Side-chain replacements in a minibinder against DinB

The target was damage-inducible protein DinB from Alphaproteobacteria.

Target sequence: MSDPAYFQTLADYNRWANALLYGAVAQLSDHARKANRQGFFGSIHNTLNHILVGDRLWMSRFPGQAAYSYKLDDVPFEDFEDLAKARRAQDALIVAFVAAMDGSTLADTLTYTNTRGETFSMQRALILGHFFNHQTHHRGQAHHMLGTAGAEPPPLDLMYYLREKALA

Starting binder sequence: MDLRELLDNAEDLDDEEFAEVLLELGEMIRNGEDSFDDDDSGITVREVYSELSEYLADRNPEALNEFVDDFRRR

All structures and binding effects described here are computed predictions, not experimental findings.

1. The first mutant had lysine in place of the binder's Arg46, which hydrogen-bonded to the backbone of target Ala100, and serine in place of Ala57, which lay against target Ala89 and Leu93. It was dropped, with far worse predicted binding. No reliable pose emerged; lysine offers fewer hydrogen bonds, and serine may have been too polar for its nonpolar neighbors.

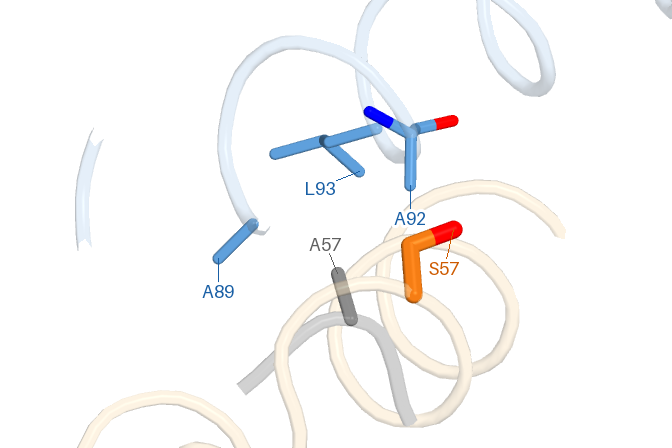
Serine in place of Ala57, overlaid on the earlier pose near Ala89 and Leu93, with the old side chain gray, the new orange and target residues blue. In every panel, a dashed line is a polar contact in that particular model; the description keeps to bonds found in a majority of the models.

2. Valine replaced Ser50 and phenylalanine Glu54, which hydrogen-bonded to target Gln65 and Tyr68, respectively. Leucine replaced Val68, against target Val95 and Ala96, and valine replaced Phe71, against target Ala99. Per the model, affinity probably fell sharply. The pose was uncertain, perhaps because two hydrogen-bonding groups went while the nonpolar surface changed shape.

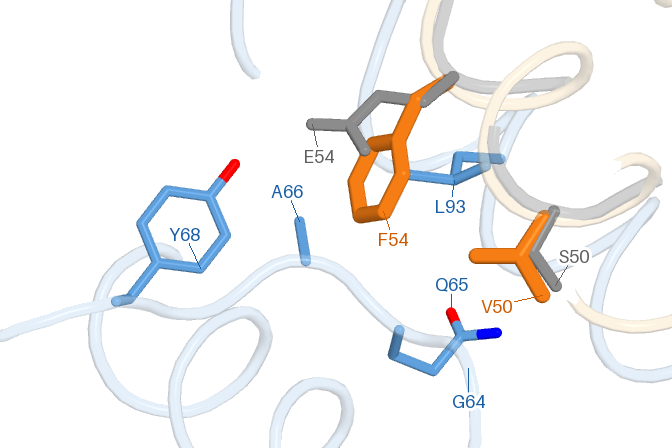
Phenylalanine and valine in place of Glu54 and Ser50, overlaid on the earlier pose near target Gln65 and Tyr68.

3. This mutant had glutamate in place of Asp58, which grazed target Ala89, and isoleucine in place of Phe71, against target Ala99. Predicted binding was much weaker than that of the starting design. No dependable pose formed; a branched side chain may have covered Ala99 less well than a ring.

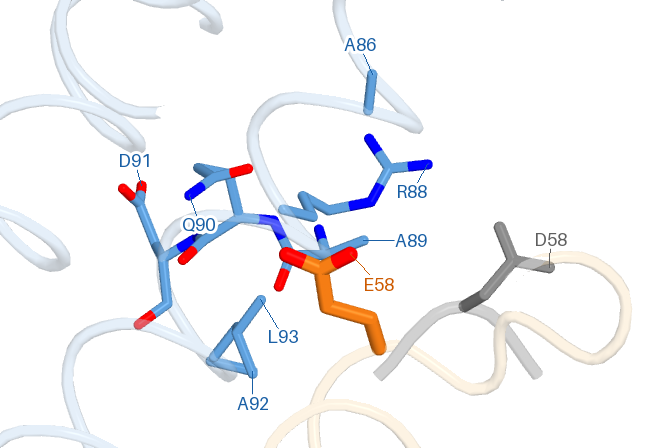
Glutamate in place of Asp58, overlaid on the earlier pose near target Ala89.

4. Methionine replaced Ile29 and glutamate Pro61, both at the interface's fringe. Arginine replaced Tyr49, which covered target Ala96 and Ala100 and hydrogen-bonded to the former's backbone, and alanine replaced Arg72, salt-bridged to target Asp12. These replacements rendered the binder far less potent in the prediction. It found no clear pose, possibly because a charge suited the alanine patch poorly.

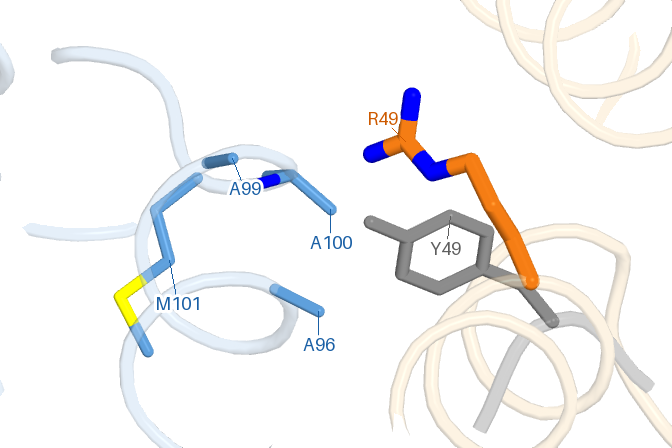
Arginine in place of Tyr49, overlaid on the earlier pose near target Ala96 and Ala100.

5. Phenylalanine replaced both Tyr49, over target Ala96 and Ala100, and Ala57, against target Ala89 and Leu93. Arginine replaced Glu54, hydrogen-bonded to target Tyr68, and leucine replaced Arg72, paired with target Asp12. Predicted recognition was better, and this became the best design so far. The pose shifted: Phe49 also reached target Ala99, Phe57 met Ala89 and Leu93, Arg54 hydrogen-bonded to the Gly64 backbone, and Leu72 touched Asp12 and Val95. Fuller nonpolar coverage of the target helix probably helped, though no single replacement could be credited.

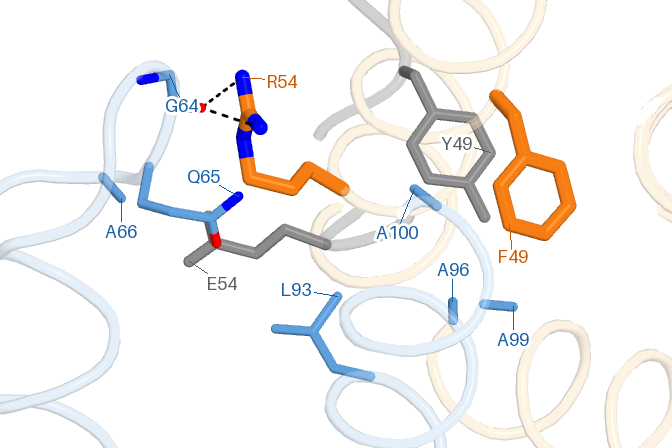
Phenylalanine and arginine in place of Tyr49 and Glu54, near target Gly64, Gln65, Ala96 and Ala99.

6. Tyrosine replaced Phe49, over the target's alanines, and serine replaced Arg54, bonded to target Gly64. Glutamine replaced Asp69, salt-bridged to target Arg15, and glutamate replaced Leu72, beside target Asp12 and Val95. The mutant was discarded, with much poorer predicted binding. Its pose was unresolved; a salt bridge was forfeited, and Glu72 may have repelled Asp12.

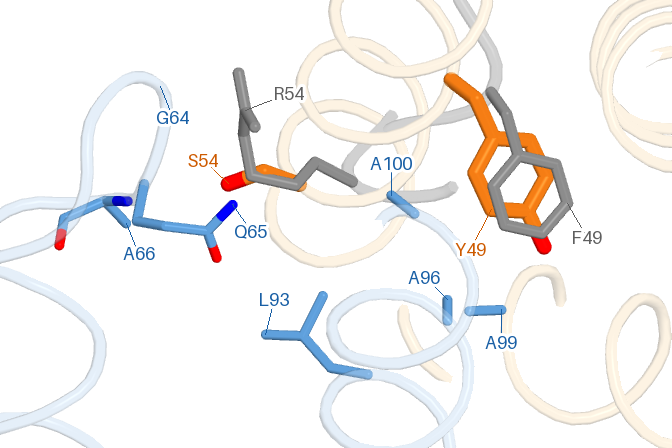
Serine and tyrosine in place of Arg54 and Phe49, near target Gly64, Gln65 and Ala96.

7. Tyrosine replaced both Phe57, against target Ala89 and Leu93, and Phe71, against target Ala99. According to the model, affinity probably changed little, and the best design so far stood. Both rings kept their partners, suggesting room for a hydroxyl at either site.

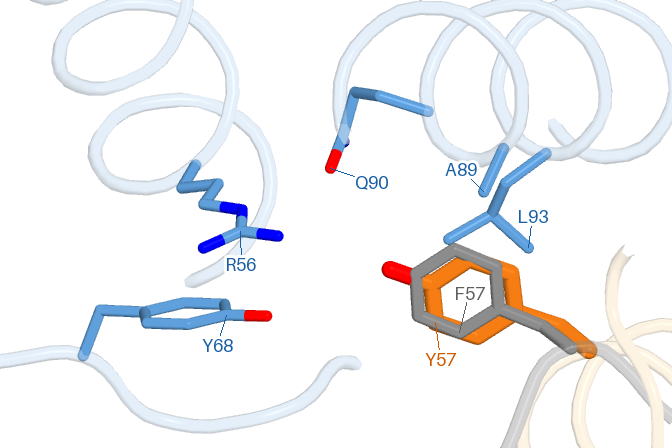
Tyrosine in place of Phe57, near target Ala89 and Leu93.

8. This mutant had leucine in place of Arg54, which touched target Gly64 and Gln65, and phenylalanine in place of Leu64, against target Ala92 and Leu93. Computed binding was far weaker than that of the best design so far. No trustworthy pose resulted; leucine could not hydrogen-bond to the target loop, and the ring may have been too bulky.

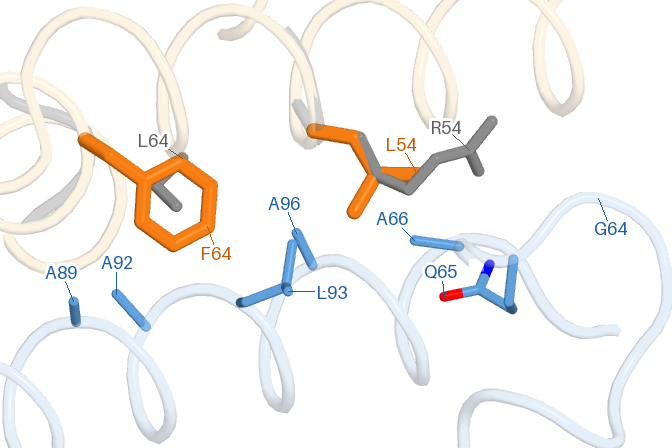
Leucine and phenylalanine in place of Arg54 and Leu64, overlaid on the earlier pose near target Gln65, Ala92 and Leu93.

9. Tyrosine replaced Arg46, now salt-bridged to target Asp102, and histidine replaced Arg54, bonded to target Gly64. The pair made the binder much less potent in the model. Tyr46 hydrogen-bonded to target Asp102 and His54 to target Gln65, but largely neutral side chains may have been poor substitutes for positive charges.

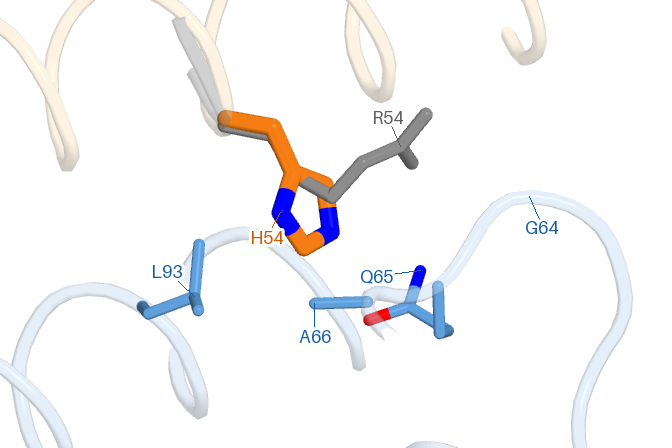
Histidine in place of Arg54, near target Gly64, Gln65 and Leu93.

10. Leucine replaced Arg46, the partner of target Asp102, and methionine replaced Phe71, against target Ala99. Predicted recognition was far poorer. The pose was indeterminate, plausibly reflecting loss of the charge pair, the ring or both.

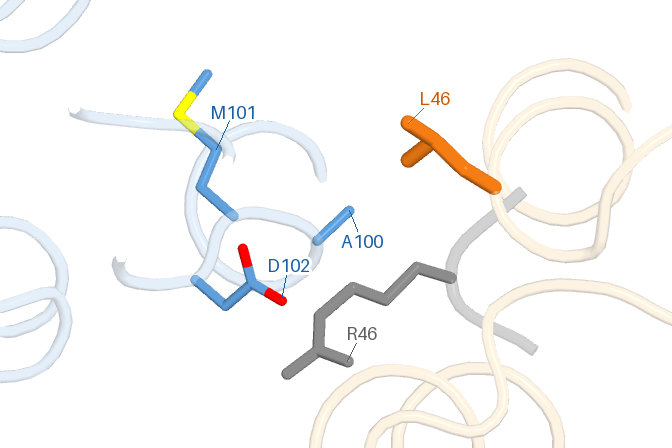
Leucine in place of Arg46, near target Ala100 and Asp102.

11. This mutant had glutamine in place of Glu51, which had no lasting target contact, and valine in place of Asn65, hydrogen-bonded to target Arg15 and the Arg88 backbone. It was kept as the best design so far, with better predicted binding. Val65 rested against target Arg88 and Ala92, and Leu72 gained target Arg15, while Gln51 stayed clear. Nonpolar contact may have outweighed the lost hydrogen bonds, though removing Glu51's charge could also have mattered.

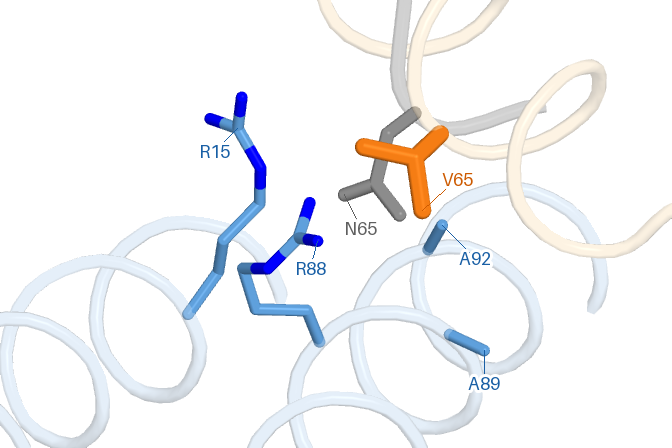
Valine in place of Asn65, near target Arg15, Arg88 and Ala92.

12. Serine replaced Phe49, over target Ala96 and Ala99, and phenylalanine replaced Leu64, against target Ala92 and Leu93. The model indicated a probable steep fall in affinity. Phe64 kept the same partners, but Ser49 made no lasting contact and binder Arg46 lost contacts with target Ala100 and Asp102. Serine was probably too small to cover the alanines.

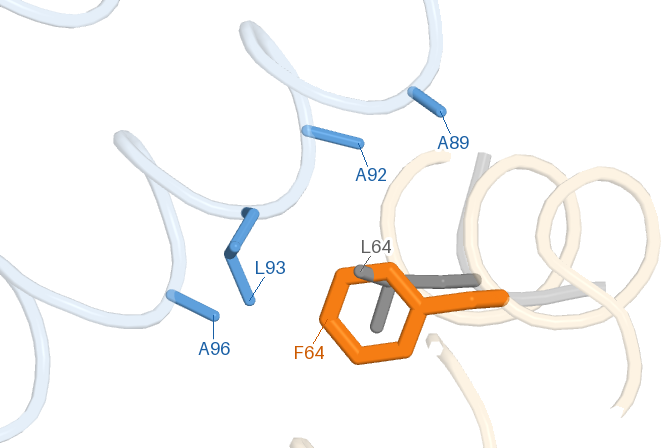
Phenylalanine in place of Leu64, near target Ala92 and Leu93.

13. This mutant had tyrosine in place of Phe49, over target Ala96 and Ala99, and leucine in place of Phe57, against target Ala89 and Leu93. Predicted binding fell far below that of the best design so far. Leu57 kept both partners, but Tyr49 exchanged target Ala99 for Ala100, and binder Val68 and Leu72 left target Arg15. The hydroxyl or the smaller residue 57 may have altered the binder's seating.

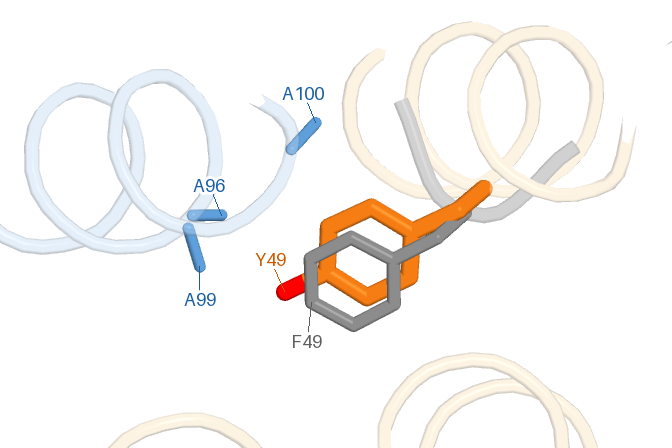
Tyrosine in place of Phe49, near target Ala96, Ala99 and Ala100.

14. Glycine replaced Arg46, beside target Asp102, and leucine replaced Phe57, against target Ala89 and Leu93. Phenylalanine replaced both Arg54, now against target Ala66, and Leu72, against target Asp12, Arg15 and Val95. Modelled potency dropped greatly. The new rings found nonpolar partners, but Gly46 lost Asp102, Leu57 lost Leu93, and binder Phe49 left target Ala99. The gains apparently could not offset these losses.

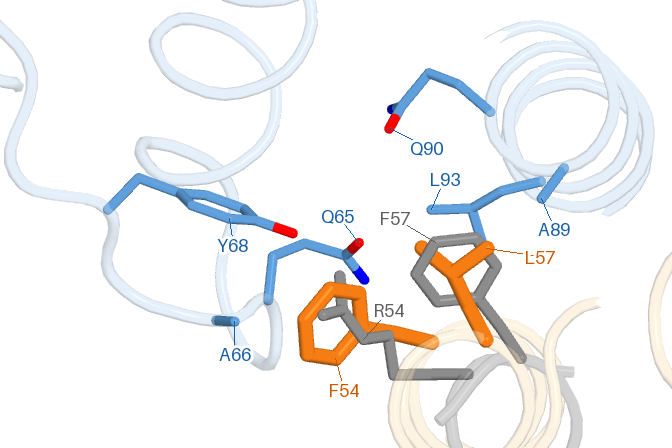
Phenylalanine and leucine in place of Arg54 and Phe57, near target Ala66, Tyr68, Ala89 and Leu93.

15. Threonine replaced Asp2, in a binder loop, and leucine replaced Phe18, in its second helix; neither had lasting target contact. Predicted recognition was better, making this the best design so far. The new residues also stayed clear. An unfavorable approach of binder Asp34 to target Asp102 disappeared, but it had also vanished in poorer mutants, so the contacts did not explain the gain.

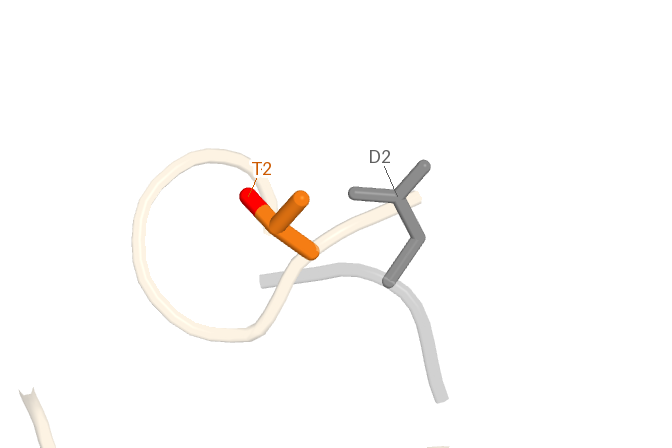
Threonine in place of Asp2, with no target residue close enough to draw.

16. Tyrosine replaced Phe49, over target Ala96 and Ala99; phenylalanine replaced Ser50 and Arg54, both only brushing the target; and glutamate replaced Asp69, paired with target Arg15. The mutant was set aside, with far worse predicted binding. The salt bridge survived and both phenylalanines reached target Gln65 and Phe97, but Tyr49 and binder Phe71 lost target Ala99. The added bulk may have displaced established contacts.

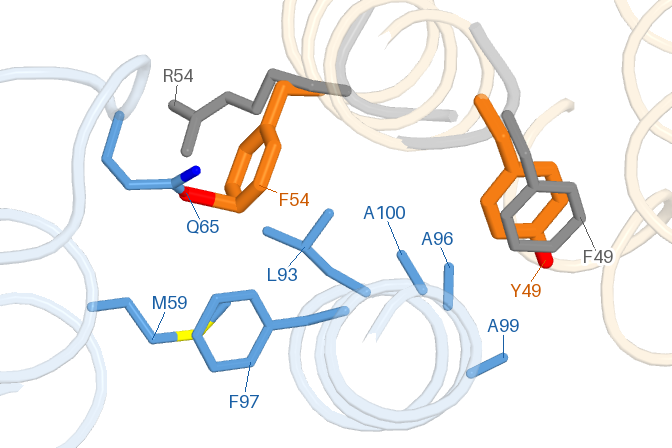
Phenylalanine and tyrosine in place of Arg54 and Phe49, near target Gln65, Ala96, Phe97 and Ala100.

17. Leucine replaced Phe49, over target Ala96 and Ala99. Valine replaced Ile29, alanine Pro61 and glycine Glu62, which grazed target Ala99, Ala89 and Lys85, respectively. Per the model, affinity probably declined steeply. The binder took a different pose, with Leu49 touching only Ala96. The lost ring or a more flexible start to the fourth helix may have been responsible.

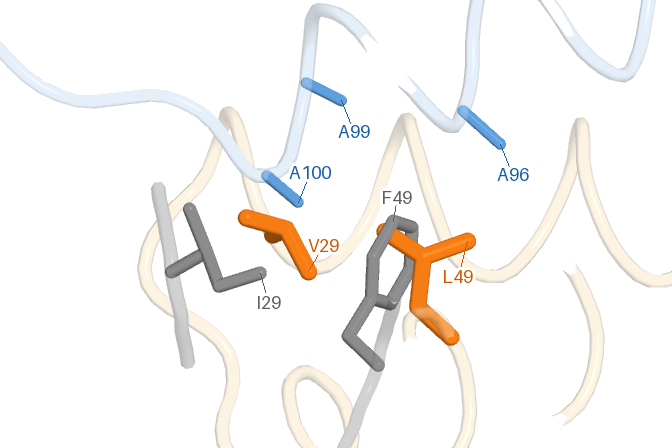
Leucine and valine in place of Phe49 and Ile29, near target Ala96 and Ala99.

The best design overall was mutant 15, which also carried the replacements of mutants 5 and 11. Its interface was modelled with confidence, and its predicted binding far exceeded that of the start.

Final binder sequence: MTLRELLDNAEDLDDEELAEVLLELGEMIRNGEDSFDDDDSGITVREVFSQLSRYLFDRNPEALVEFVDDFLRR

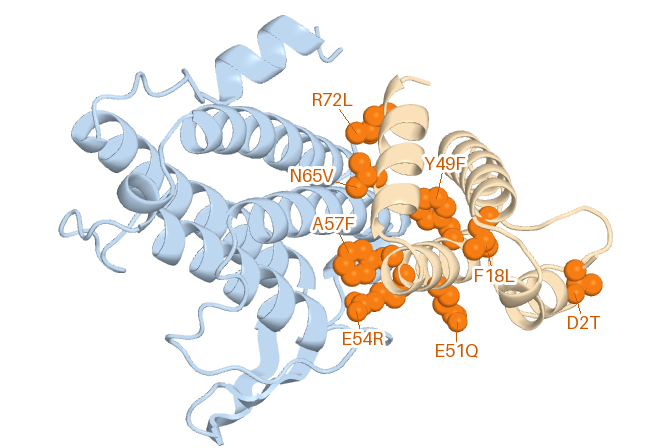
The final complex, target pale blue and binder pale orange, with side chains that differ from the start as orange spheres.

The predictions favored nonpolar coverage of the target's alanine-rich helix, from Ala89 to Ala99. On the binder, this meant phenylalanine at 49, phenylalanine or tyrosine at 57 and 71, leucine at 64 and 72, and valine at 65 and 68. Two salt bridges flanked this surface: binder Arg46 with target Asp102, and binder Asp69 with target Arg15. Arginine was also favored at 54, although its final contacts were slight.

The predictions argued against giving up either arginine or Phe49, removing the rings at 57 and 71, enlarging Leu64, or placing an acid at 72. Because every mutant combined replacements, these preferences remain inferences about individual positions.